# Mutating a nanobody against an archaeal DUF424 protein

The target was an archaeal protein of the DUF424 family, or possibly one domain of it. The site comprised one face of a helix and the adjoining strands and loops, where hydrophobic side chains lay among charged ones.

Target sequence: MSKQKEMYIKEHNLDSGLMVAVCDTELVGKCFVDGELKLEITEGFYKGEEVTEREVIASLKLATIANLVGKRAIKCAVDNNFIADANVIFVDGVPHAQMVKF

Starting nanobody: QVQLQESGGGLVQAGGSLRLSCKASGITLSSYSMTWYRQAPGKERELVALIFSSGSTQTVDSVKGRFTISRDNVQNTVYLEMNNLKPEDTAVYYCNADSSSSPEEYWGQGTQVTVSS

Computed backbone of the complex, before any changes:
Amino acid sequence: MSKQKEMYIKEHNLDSGLMVAVCDTELVGKCFVDGELKLEITEGFYKGEEVTEREVIASLKLATIANLVGKRAIKCAVDNNFIADANVIFVDGVPHAQMVKF
Amino acid sequence: QVQLQESGGGLVQAGGSLRLSCKASGITLSSYSMTWYRQAPGKERELVALIFSSGSTQTVDSVKGRFTISRDNVQNTVYLEMNNLKPEDTAVYYCNADSSSSPEEYWGQGTQVTVSS
């Protein structure tokens, strides 16, 4: 069995700066619904480089905006002070947050 | 016995170019993500550029279009090509090697870049 348990990171170069979309690998292609909240993990937005936690941290240091989904992605960002724990929302038990630097 | 050695720094006029090198021994750089950091006097060290183990790269917005990180696996060396240099780029530049499979991270001693107006 050769299943990898890593994250994906996908670069989106905006006029305002570097944006990265980070998700736990197993979440790609899934959609989560919790009442009126919907979290859709599309390949086009999230499926990029397969990366380690340390690569995510380095990319988050470079990025102006990040969109993060999943337990590993969110724990990584919270533990390294890119987002506050209070800014994490849950959709069907799946954590999601956005980082914005000024 | 891991060593990272930066070179290629120096004094350059604004608008000029430099290429920094980070030669590694004791590790195979192609298995690592590599970064360049810089630290200006009295400031915190900031990350400037990243090359993933896959070879994909990212740069901080302030140097986008001016700085390019690259890797030469045959020479076991990472480069930072710096063009259109500005006085605010003045700093000591450090390379860093980091592995996901180990808590260890490696730093070079740094190379000074000074950009005069």

All structures and outcomes here were computed predictions; no binding was measured. Numbering runs sequentially along each chain and follows no antibody scheme. Every mutation was in the nanobody, and each trial was built on and compared with the working design, the best so far.

## Trial 1: T59S+P103D

T59 in CDR2 grazed target L18 and L62, while the backbone of P103 in CDR3 hydrogen-bonded to target R54. The calculation was about indifferent to the pair, so the starting design stayed. D103 kept the backbone bond and added a salt bridge to that arginine, with no evident net benefit.

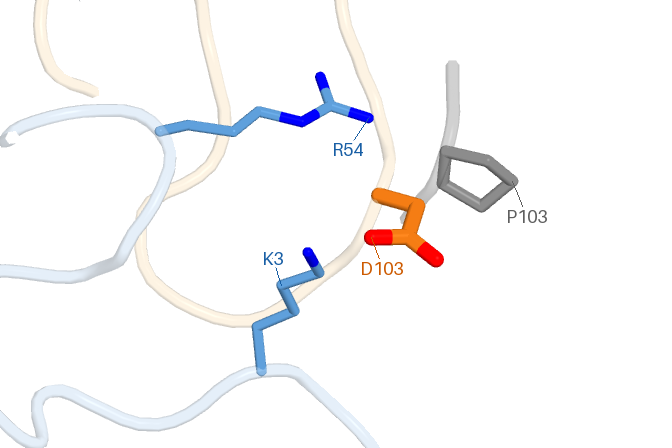
P103D near target K3 and R54, with the old side chain gray, the new one orange and target residues blue. These views use one predicted model apiece and draw its polar contacts as dashes; the text goes by what most predictions agree on, which may be fewer bonds.

## Trial 2: F52W+S54A

In CDR2, F52 packed against target I9, V51 and E55, and S54 hydrogen-bonded to target E49. The combination was strongly disfavored by the calculation, and no reliable pose emerged. Tryptophan may have been too bulky, and alanine lacked the bonding hydroxyl; either could have mattered.

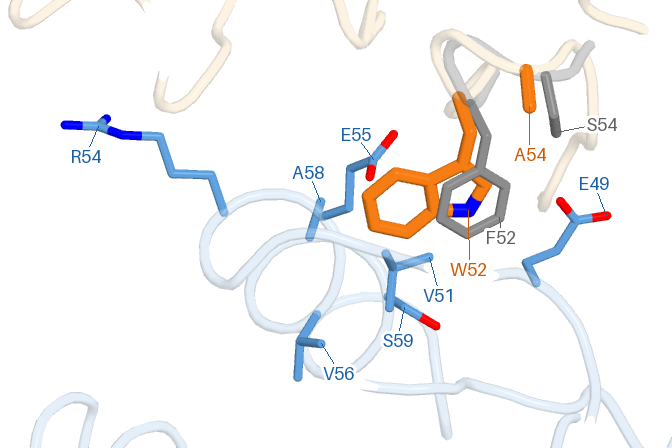
F52W+S54A with target E49, V51, E55 and S59.

## Trial 3: F52N+S100L+P103V

Besides the ring of F52, this trial replaced P103, with its backbone bond to target R54, and S100, which brushed target T52 and R54. The calculation disfavored it. The nanobody bound differently in the model: N52 hydrogen-bonded to the backbone of target N87, L100 met target Y46 and H96, and V103 lay against target H12 and F45. Losing the ring may have loosened the original pose.

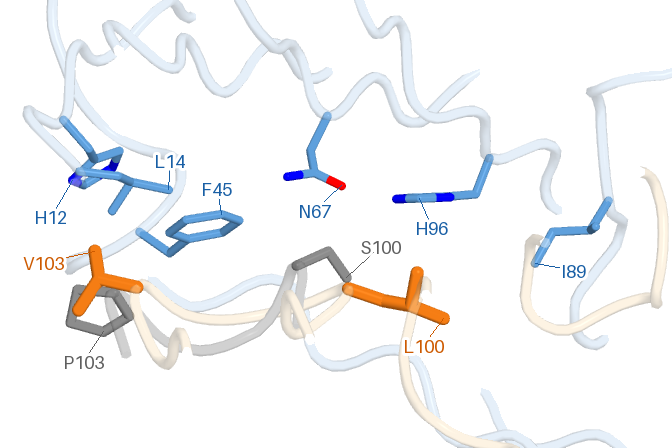
S100L+P103V with target H12, F45 and H96.

## Trial 4: L50Y+S100Y

L50 in CDR2 rested on target A58, S59 and L62, whereas S100 made only glancing contact. The two tyrosines were heavily disfavored, and the complex could not be modelled with confidence. A ring may not have fitted where leucine met the helix, though the second tyrosine confounded that reading.

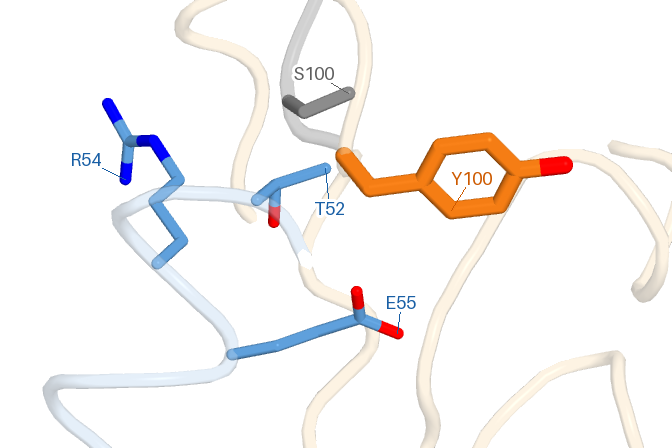
S100Y beside target T52, R54 and E55.

## Trial 5: Q58L+S101T

Q58 in CDR2 lay against target L18 and hydrogen-bonded to target S59; S101 in CDR3 had no persistent partner. The calculation favored this pair, which entered the working design. L58 gave up the hydrogen bond but packed against target E11, L18, V20, S59 and L62, while nanobody L50 lost touch with that serine. T101 still had no steady contact, so covering this largely hydrophobic patch was the likelier explanation, although neither mutation was tried alone.

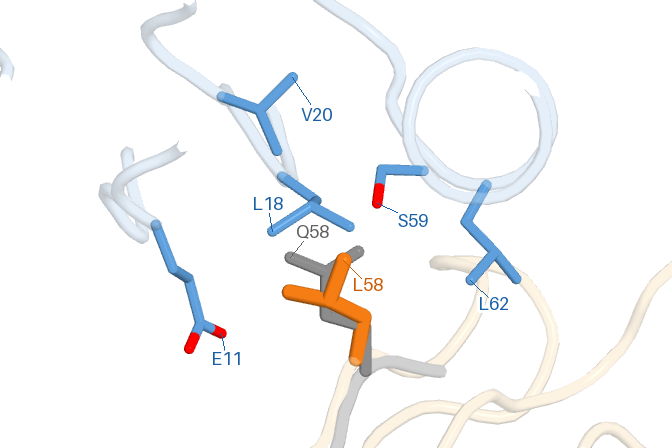
Q58L among target E11, L18, V20, S59 and L62.

## Trial 6: F52Y+S56G+T101S

F52 now contacted target E49, V51 and E55, S56 in CDR2 packed against and hydrogen-bonded to the same E49, and T101 was free. The set was disfavored by a wide margin. Y52 kept the packing, reached target I9 and hydrogen-bonded to target S59, and nanobody S53 gained a bond to target K5. G56, however, scarcely reached target E49. That lost bond, a more flexible loop or an awkwardly buried tyrosine hydroxyl could have outweighed the additions.

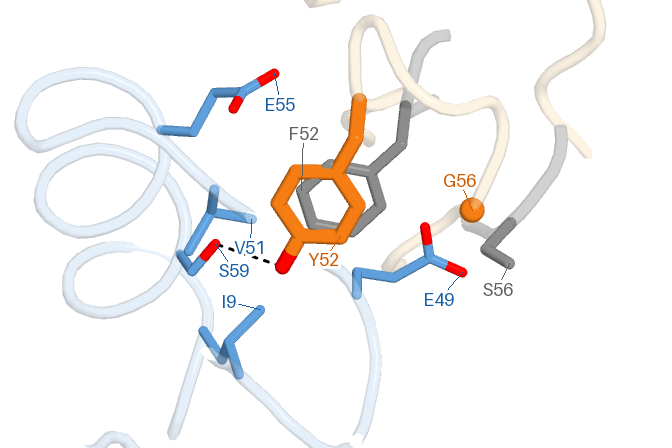
F52Y+S56G with target I9, E49, V51, E55 and S59.

## Trial 7: T59R+S100A+P103M

These residues all made marginal contacts: T59 with target L18 and L62, S100 with target T52, and P103 with target R54. The calculation strongly disfavored their replacement and gave no trustworthy pose. Such light contacts did not explain so large an effect.

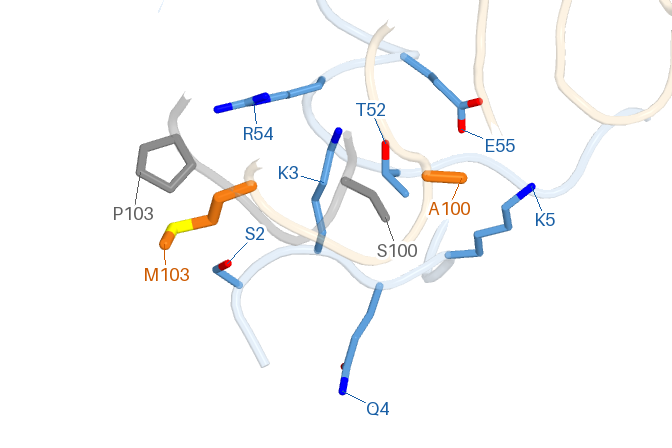
S100A+P103M near target K5, T52 and R54.

## Trial 8: P103L

P103 only skimmed target R54. Leucine was neither favored nor disfavored, and proline was retained. L103 skimmed the arginine too, while nanobody D98 stopped packing against it. The position seemed to lie at a tolerant edge of the interface.

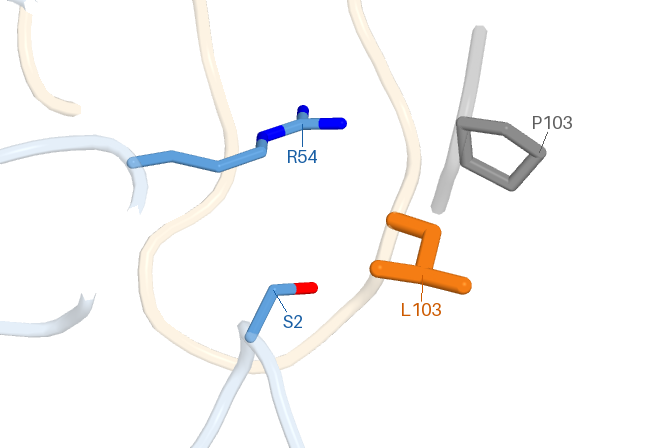
P103L beside target S2 and R54.

## Trial 9: L50F

L50 sat against target A58 and L62. Phenylalanine, tried alone, was sharply disfavored by the calculation, leaving the binding mode uncertain. Since the side chain remained hydrophobic, its size or shape was probably at fault.

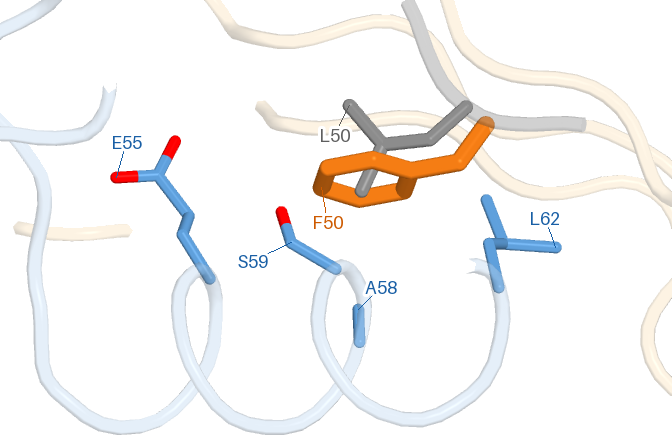
L50F facing target A58, S59 and L62.

## Trial 10: F52Y+L58M

F52 covered target E49, V51 and E55, and L58 filled the patch around target L18, V20 and L62. Both substitutions were chemically conservative, yet the calculation strongly disfavored them and found no dependable pose. An added hydroxyl or a more flexible, unbranched chain may have upset a close fit.

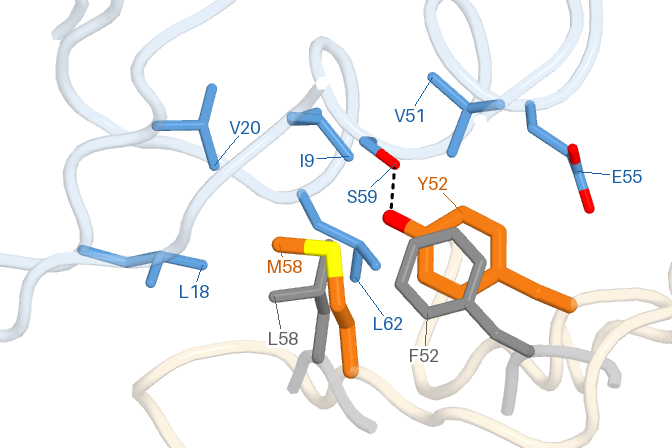
F52Y+L58M with target I9, L18, V20, V51 and L62.

## Trial 11: F52M+T59L+P103V

The ring of F52, on target E49, V51 and E55, was exchanged along with the lightly engaged T59 and P103. This variant was also heavily disfavored, with no convincing placement on the target. F52 had the most contact to lose, making it the main suspect, though its effect was not isolated.

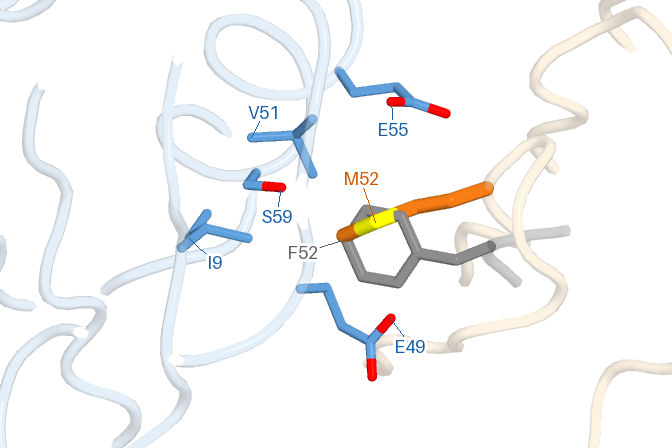
F52M near target I9, E49, V51 and E55.

## Trial 12: S33L+E105D

S33 in CDR1 packed against and hydrogen-bonded to target E55; E105 in CDR3 had no lasting contact. The calculation disfavored the pair by a large margin. L33 still touched the glutamate but could not bond to it, nanobody L58 lost contact with target L18, and D105 remained unengaged. Placing a larger, nonpolar group against a carboxylate was the plausible cost.

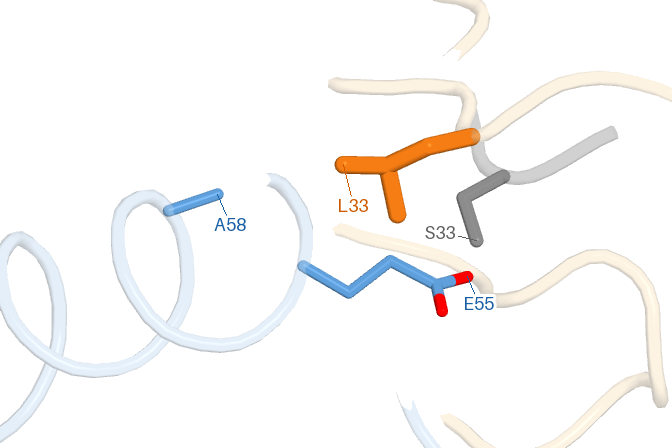
S33L next to target E55 and A58.

## Trial 13: T57A+D98L

T57 in CDR2 grazed target E11. D98 in CDR3 lay against target R54, with which it had formed a salt bridge in the starting design. The mutations were strongly disfavored. The pose changed, with L98 against target I65 and its backbone bonded to target Q98, while A57 had no steady partner. Removing the charge opposite the arginine may have released the loop.

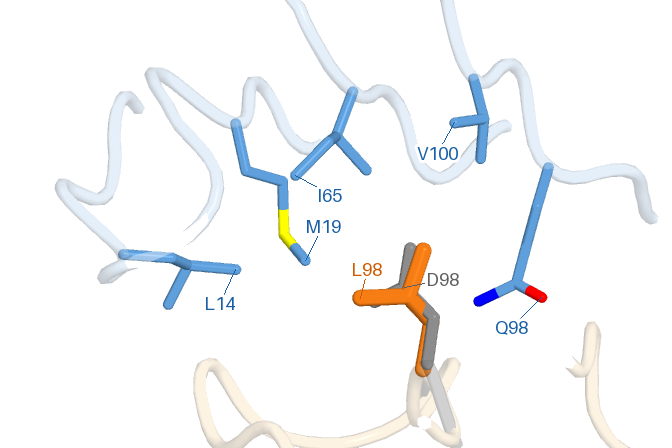
D98L with target I65 and Q98.

## Trial 14: L50T

Threonine replaced the leucine that contacted target A58 and L62. The calculation strongly disfavored it, and no pose was secure. A shorter, more polar side chain probably covered the helix poorly. Together with L50F, this suggested narrow limits on size and shape.

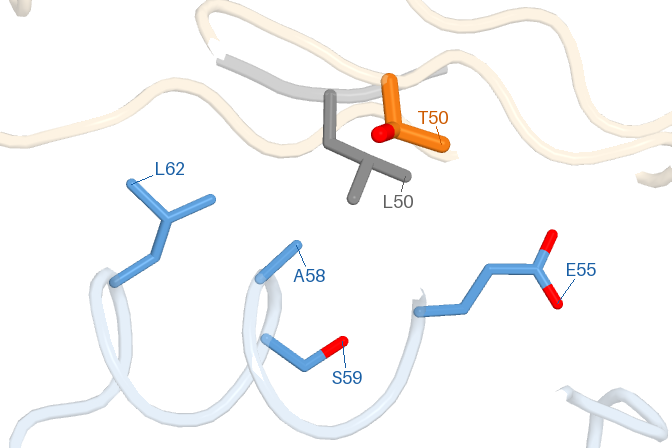
L50T opposite target A58, S59 and L62.

## Trial 15: S56R

S56 touched target E49 and hydrogen-bonded to it. Arginine was favored by the calculation and joined the working design. R56 formed a salt bridge with target E11 and packed against target G48. Nanobody F52 regained contact with target I9, while framework K64 lost its hydrogen bond to target N13. The long, positive side chain probably helped by reaching an acid that serine could not.

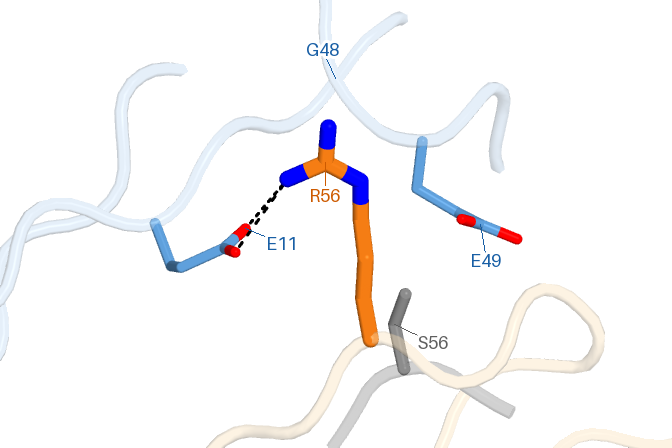
S56R with target E11, G48 and E49.

## Trial 16: S53T+S100T+P103D

S53 in CDR2 brushed target K5 and E49, S100 now packed against that lysine, and the P103 backbone bonded to target R54. The calculation favored the trio, and all were carried forward. T53 hydrogen-bonded to target E49, and nanobody S54 gained a backbone bond to it, while T100 and D103 kept their predecessors' contacts. A firmer hold on that glutamate was a reasonable explanation, but no single mutation could be credited.

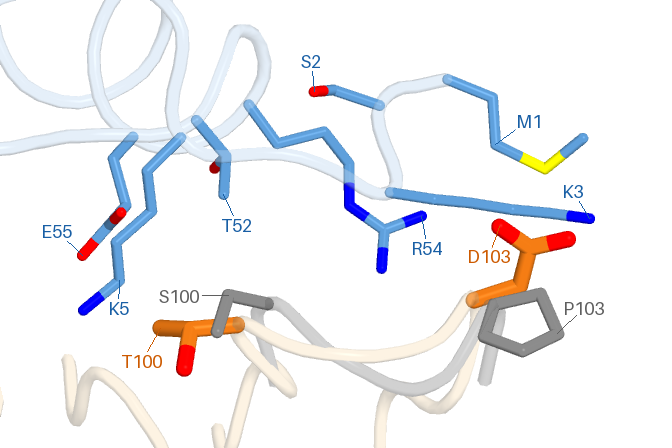
S100T+P103D near target K5, T52 and R54.

## Trial 17: F52L

F52 spanned target I9, E49, V51 and E55. On its own, leucine was strongly disfavored by the calculation. Of those partners, L52 kept only target E55, and the neighbors shifted: nanobody T53 gained bonds to target K5 and E55, but S54 lost its backbone bond to target E49 and S33 its packing on target E55. The broad ring apparently both filled this surface and positioned the residues around it.

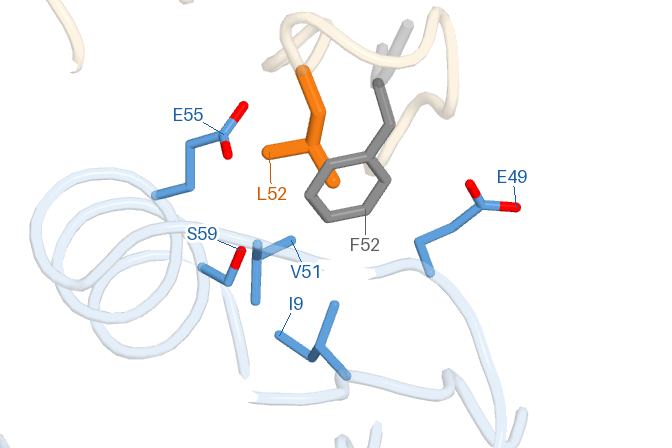
F52L with target I9, E49, V51 and E55.

## What the target wants

The best design came from trial 16 and carried S53T+S56R+Q58L+S100T+S101T+P103D. It was strongly favored over the start, and its interface was predicted with confidence.

Final nanobody: QVQLQESGGGLVQAGGSLRLSCKASGITLSSYSMTWYRQAPGKERELVALIFTSGRTLTVDSVKGRFTISRDNVQNTVYLEMNNLKPEDTAVYYCNADSTTSDEEYWGQGTQVTVSS

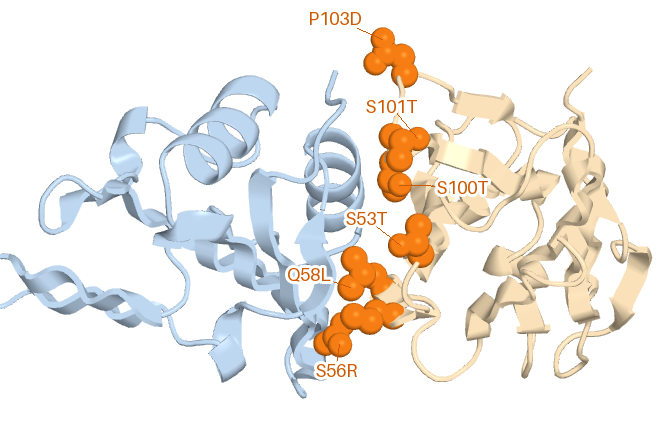
The final complex, with the target pale blue, the nanobody pale orange and side chains that differ from the start as orange spheres.

The predictions favored a closely fitted hydrophobic center built mainly from CDR2: F52 over target I9 and V51, L50 against target L62, and L58 on target L18, V20 and L62. Framework L47, never varied, extended it over target A58, K61 and L62.

Around that center, they favored polar partners for the target's charges. Nanobody T53 and S54 bonded to target E49, S33 to target E55, and D98 paired with target R54. A long, positive side chain at nanobody position 56 reached target E11, despite the like charge of nearby target K10. Framework D61, also untested, bonded to target T64 and the L18 backbone.

The predictions argued against replacing nanobody L50 or F52, since every variant that did so was disfavored. Less certainly, because other mutations came with them, they argued against leucine at nanobody positions 33 and 98 and against stripping the hydroxyls that faced target E49. Nanobody position 103 appeared more forgiving, accepting proline, leucine or aspartate.